# Designing a minibinder for a bacterial four helix bundle protein

The target is a bacterial four helix bundle protein, or possibly one domain of it: MKRQLFKNYSYQFDKNERKLITTFCKQVVGQMNGDERFYGDIRAYNSIIEKLNSGAEEVKLTKEEKTKLVLQLKENIKHIRKTMEKSWFIKRWLYKSMLGQYINILSTHFEE

The starting binder is: DELEHFDVSTPEGRLRKRARLAYIAGQRETLKDVAANILEQAAASGMSPEKVEAYRRGFQAVLDEMRDEYLAILAQ

The predicted pose of the binder on its target:
């Protein structure tokens, strides 16, 4: 069997992963809306949302889309770890759950 | 104490501030979904409604902390 052709970065995200990513992207786009400095980011995030919501089993991301998503997941992980350092039990539990989901997305789909 | 500060007198500082606010809002929205899933699983596993509600209030306090951070940054 031939190696996968990565001109288009193809991924199969499950339902929970799609919800996690689109929820984040939608809120970010809403915050950036109308700001010309973010038009490239808005376009990329909206494209990711549309692809994840299309119902297609296989999602094809451009290099730009994949790069922005991976970088954002890594930044979210970094921030969550810093926030957890002095967190009380319930805050730590909640953040640990979100952290685990972000790490799983990266390890399962992007760091092969 | 640990609140991130932005130089709002410069265009670059205002840009970084706007981006940070957007990302806090995004993280808060995903955390809402995570909290709902945890509470749903706890209820399904037989946790009493009283305990589920106590945890819900604790999770809400965390979400309120994030909103307070957002507002504090916005006020800069």

All structures here are predicted, and every outcome is inferred from them rather than measured.

## Around the target's K19, Q31 and L94

What happens when the starting binder takes A35L and Y55R?

Prediction: The candidate is a poorer predicted binder. Originally, A35 on binder helix 1 rests against the target's L94, and Y55 on helix 2 against its I90 and W93. The mutated binder cannot be placed reliably. Leucine may crowd its site, but the two effects are not separated, and the starting design remains the reference.

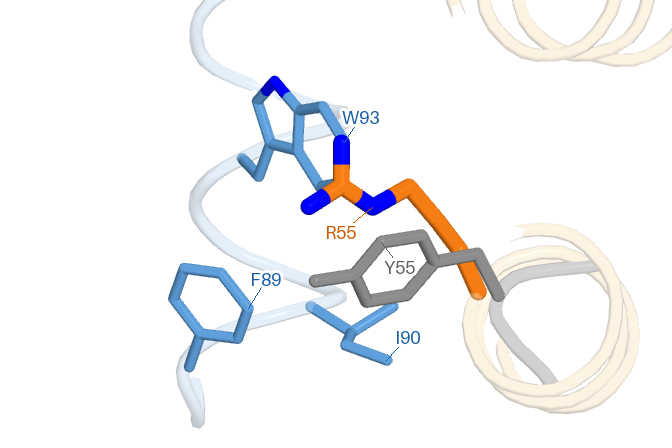
Y55R laid onto the earlier design's pose, with the old side chain gray, the new one orange, and target residues F89, I90 and W93 blue. The close-ups each come from a single predicted structure, whose polar contacts are dashed; the discussion ignores those that don't recur across predictions.

How do D33N and F59T affect the design?

Prediction: Together they are predicted to boost binding. Neutral N33 still touches the target's K19 but gives up aspartate's salt bridge to it and hydrogen bond to target T23. Where F59 covers the target's I90, W93 and L94, threonine reaches only L94. The binder shifts, its L15 leaving target R37 and F38 for G34. These contacts do not readily explain the gain. Both mutations enter the reference.

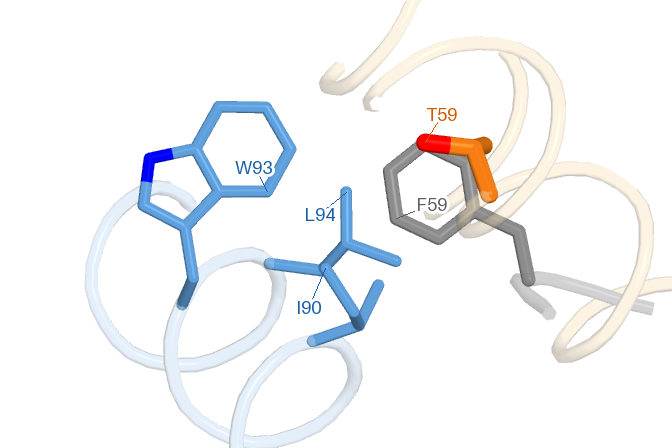
F59T beside target residues I90, W93 and L94.

What follows from Y23S with T59I?

Prediction: This is a far poorer predicted binder, so the reference stands. Binder Y23 lies against target Q31, and binder T59 against target L94, but the candidate has no dependable pose. Losing the broad aromatic ring at 23 is a plausible cost, though isoleucine may contribute.

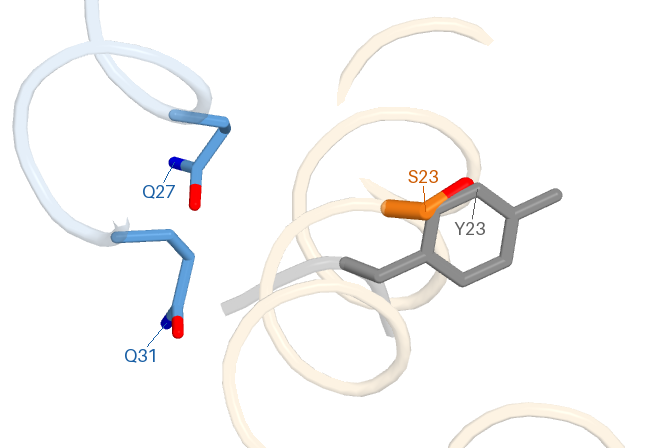
Y23S near target residues Q27 and Q31.

And if helix 1 receives A22G and I38V?

Prediction: The pair is computed to be strongly unfavorable and is dropped. In the reference, A22 nestles against the target's G30 and Q31, while I38 meets its W93 and S97. The new contacts are uncertain. Both mutations remove a carbon, which could loosen the fit, and glycine also tends to destabilize helices.

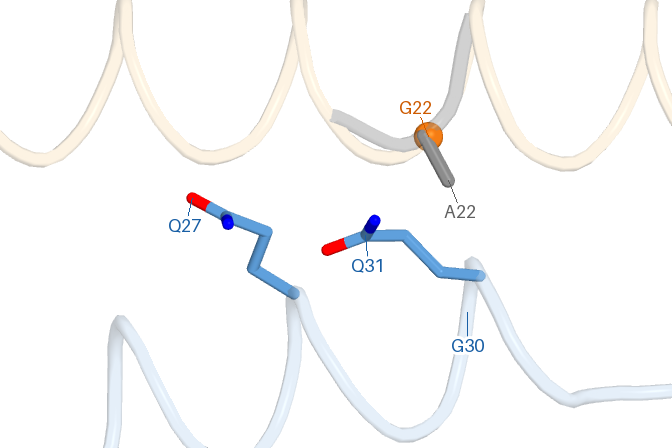
A22G laid onto the earlier design's pose, with target residues Q27, G30 and Q31.

## The binder's helical faces and N-terminal loop

What do N33Y and T59F do together?

Prediction: They make a better predicted binder, which becomes the reference. N33 touches only the target's K19, whereas tyrosine spreads across its N16, K19 and L20 and hydrogen bonds to N16. Restored F59 again covers the hydrophobic patch of target I90, W93 and L94, and a shift returns binder L15 to target R37 and F38. The design now differs from the start only by D33Y, so in that setting tyrosine is favored over aspartate, perhaps because it buries more surface.

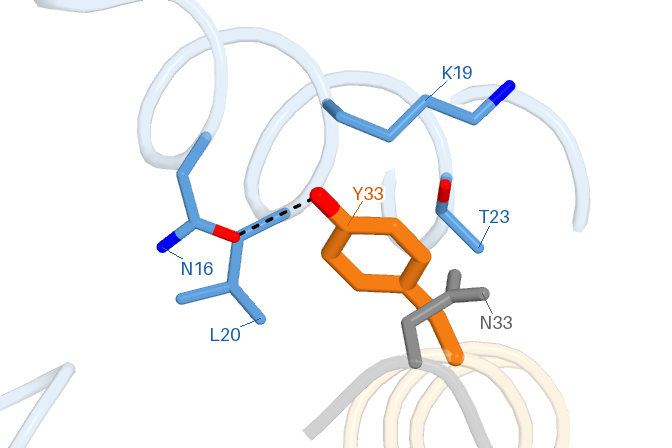
N33Y among target residues N16, K19, L20 and T23.

How does a candidate with L31Y and Y33V fare?

Prediction: The mutations are predicted to diminish binding sharply, and neither is kept. Y31 retains leucine's contacts with the target's L94, Y95 and M98 and adds I80. V33 touches target K19 and T23 but lets go of N16 and L20. That loss, valine's modest helix propensity or the extra bulk at 31 could each be responsible.

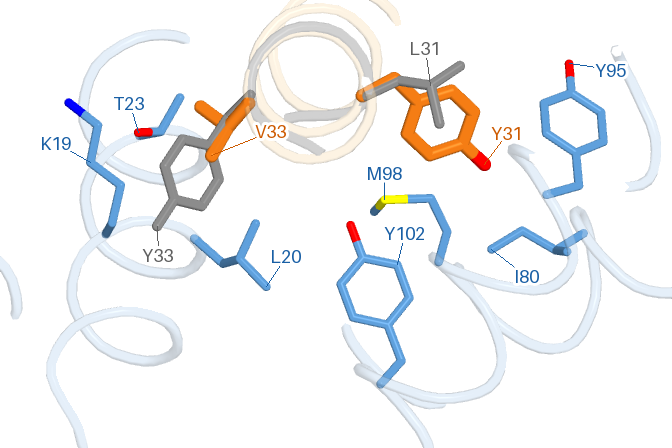
L31Y and Y33V with target residues K19, L20, T23, I80, Y95, M98 and Y102.

What about G58F and F59M, neighbors on helix 2?

Prediction: They are predicted to be very harmful, leaving the reference unchanged. G58 only grazes the target's I90, while F59 sits on its I90, W93 and L94. No trustworthy arrangement emerges for the candidate. A ring at 58 may not fit, and flexible methionine may cover the patch less well than phenylalanine.

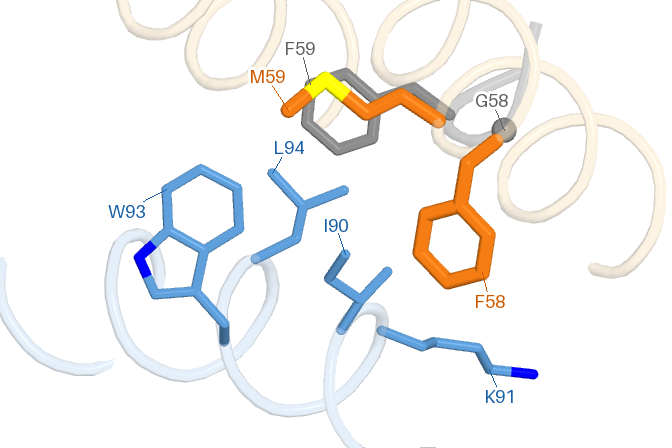
G58F and F59M facing target residues I90, K91, W93 and L94.

What is the effect of D1W with R18H?

Prediction: The combination is computed to be highly unfavorable and is set aside. In the binder's N-terminal loop, D1 forms a salt bridge with target K86, while tryptophan finds no lasting partner. H18, like arginine, hydrogen bonds to target Q31, now through the backbone, and touches target F38. It also adds hydrogen bonds to the target's D35 and R37. The lost salt bridge may outweigh these additions, although neither mutation is tested alone.

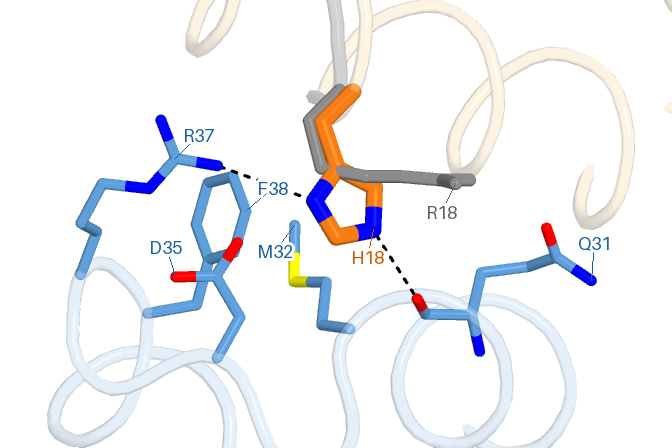
R18H with target residues Q31, M32, D35, R37 and F38.

How does helix 1 respond to R20Y and T30Y?

Prediction: The result is a much poorer predicted binder, and the reference holds. R20 hydrogen bonds to the target's H79. T30 tucks against its L20 and M98 and hydrogen bonds to the backbone of its F24. With both tyrosines, the binder's placement is uncertain, possibly because a site so close to the target's backbone lacks room for a ring.

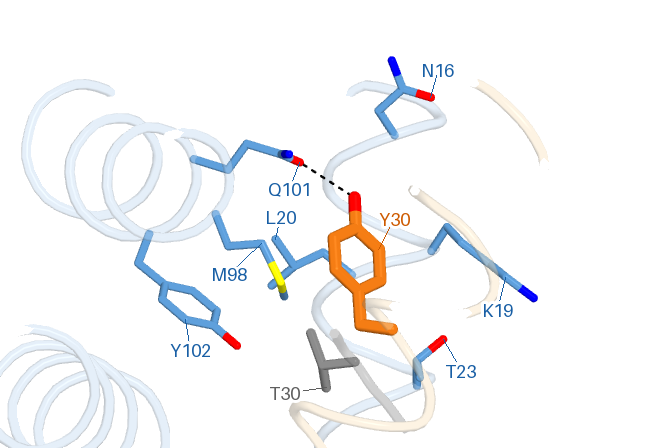
T30Y amid target residues including L20, T23, M98 and Y102.

## Binder position 55 and the target's W93

What does Y55R do on its own?

Prediction: It is predicted to be helpful and joins the reference. Tyrosine contacts the target's I90 and W93, and arginine keeps only W93, where its positive charge may interact favorably with the aromatic ring. The pose moves, bringing binder A19 and Y23 onto target Q31 and binder A22 onto target G30, while binder L15 leaves target R37 and F38. This casts suspicion on A35L in the first candidate, though position 33 also differs between the two.

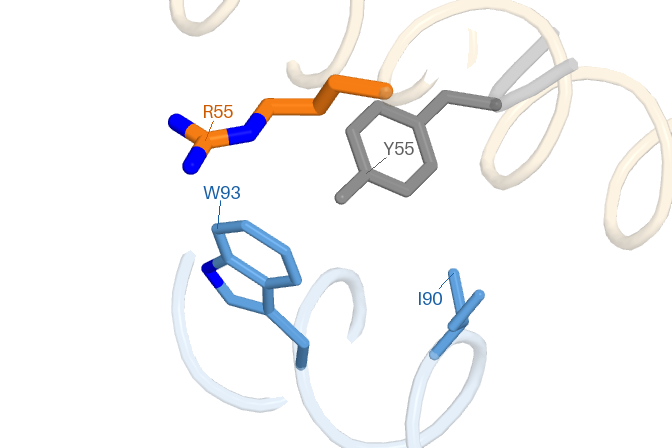
Y55R next to target residues I90 and W93.

What changes with R55L at the same site?

Prediction: Leucine is predicted to diminish binding, so arginine stays. The new side chain still touches target W93, but the binder slips back toward the target's R37 and F38, losing the recent contacts with its G30 and Q31. Hydrophobic contact alone seems insufficient, since both leucine and tyrosine trail arginine, whose charge or reach may support a different pose.

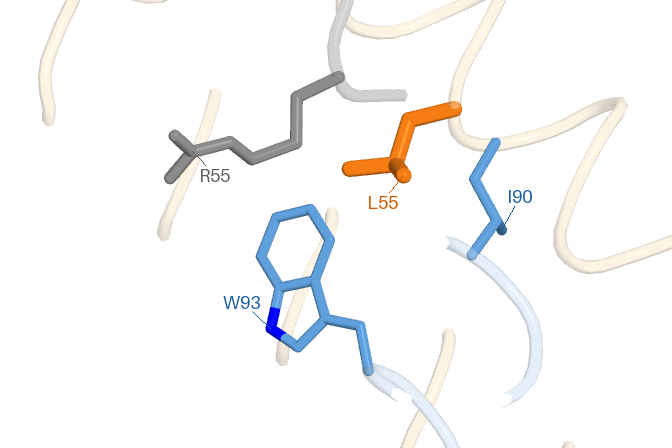
R55L alongside target residues I90 and W93.

## Along helix 1 and across to helix 2

Where do R20E and Y33N take the design?

Prediction: The pair is computed to be favorable, and both are carried forward. In this pose, neither arginine nor glutamate at 20 holds a steady target contact. N33 trades tyrosine's spread over the target's N16, K19 and L20 for a hydrogen bond and packing with K19 alone. Binder Y23 also gains packing and a hydrogen bond with target H79. These polar contacts may explain the gain, but neither mutation can be credited separately.

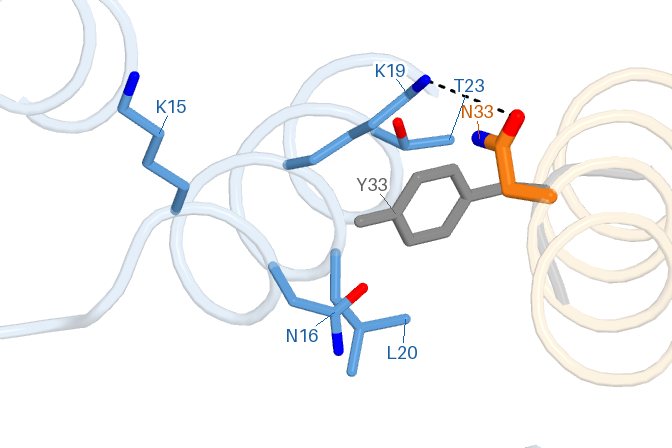
Y33N with target residues K15, N16, K19, L20 and T23.

What comes of pairing A35M with G58F?

Prediction: This candidate is a far poorer predicted binder and is discarded. Binder A35 only brushes target L94, as binder G58 does target W88 and I90. Enlarging both leaves no reliable pose. The same holds for every candidate with a larger residue at either site, suggesting that light contact need not mean spare room.

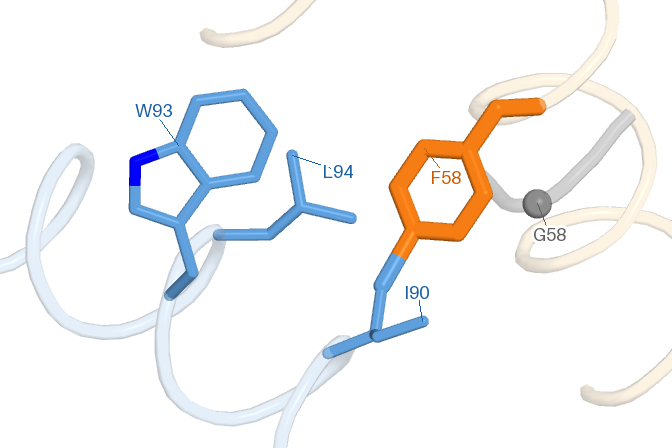
G58F near target residues I90, W93 and L94.

How do Y23E and V34Q play out?

Prediction: They are predicted to be severely harmful, and the reference is retained. Y23 engages the target's Q31 and H79, and V34 leans on its M98. The replacements cannot be positioned with confidence. Exchanging an aromatic ring and a nonpolar side chain for polar groups probably makes this face costlier to bury.

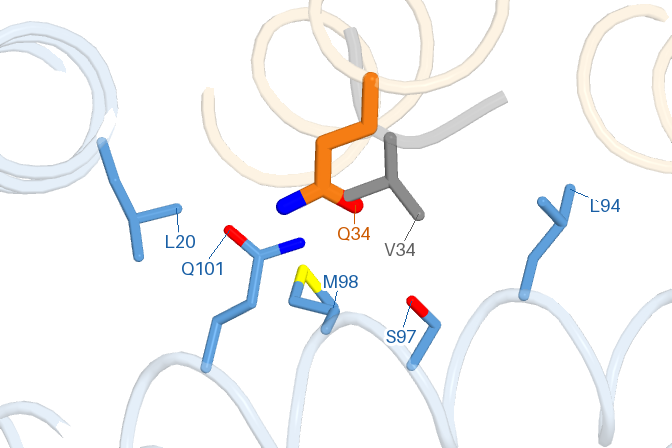
V34Q laid onto the earlier design's pose, with target residues L20, L94, S97, M98 and Q101.

What does the single mutation E29H do?

Prediction: It is predicted to diminish binding greatly, so glutamate stays. Both side chains rest on target T23. Elsewhere, packing is lost between binder N33 and target K19, and between binder A61 and target W88. These small changes hardly explain so large an effect, though glutamate's negative charge or helix preference may matter.

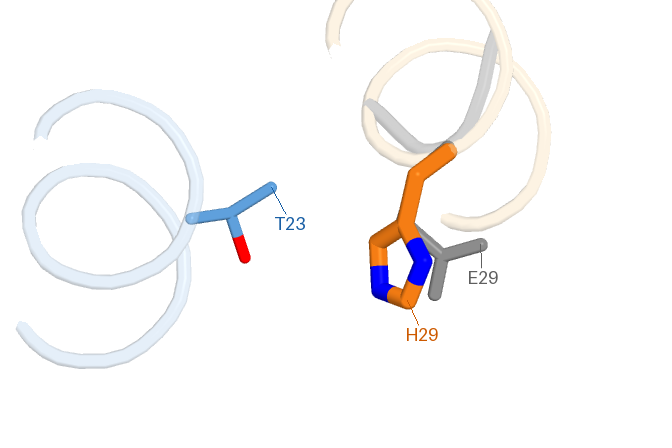
E29H beside target residue T23.

What happens with N33E and N37R?

Prediction: The pair is predicted to be harmless, with no clear benefit, and the reference is unchanged. E33 replaces asparagine's hydrogen bond to target K19 with a salt bridge. R37 preserves the hydrogen bond to target N16 and adds packing there. The cost of ordering longer side chains and drawing their charges from water may offset these gains.

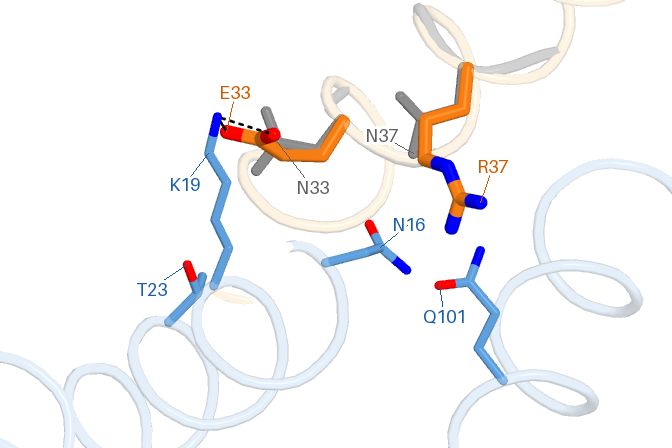
N33E and N37R with target residues N16, K19, T23 and Q101.

## The whole interface

The best design carries R20E, D33N and Y55R, has a confidently modelled interface, and is a far better predicted binder than the start: DELEHFDVSTPEGRLRKRAELAYIAGQRETLKNVAANILEQAAASGMSPEKVEARRRGFQAVLDEMRDEYLAILAQ

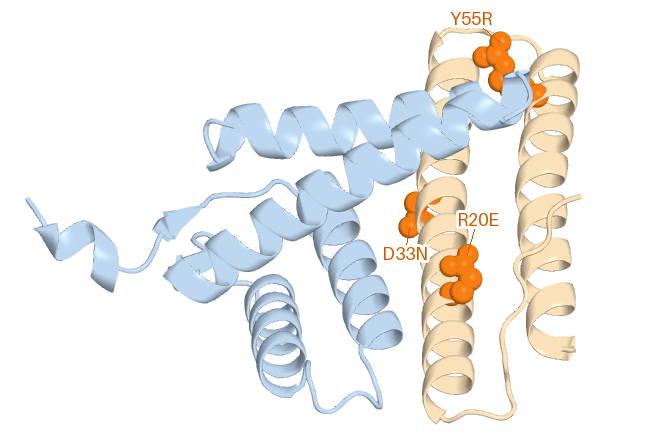
The final complex, with the target pale blue, the binder pale orange, and side chains that differ from the start as orange spheres.

The predictions favor a hydrophobic center, with binder L31, V34, F59 and V62 covering the target's I90, W93, L94, Y95 and M98 between them. Compact T30 also meets target M98, small A22 fits against target G30 and Q31, and aromatic Y23 reaches target Q31 and H79.

Around that center, they favor polar side chains. Single mutations support binder arginine at 55, against target W93, and glutamate at 29, against target T23. Binder position 33 accepts several residues able to hydrogen bond near target K19, while binder N37 and E65 pair with target N16 and K91, respectively.

The predictions disfavor leucine at binder position 55 and histidine at 29. With less certainty, because the mutations come in pairs, they also argue against added bulk at 30, 31, 35 or 58, glycine at 22, losing the ring at 23, and a polar residue at 34.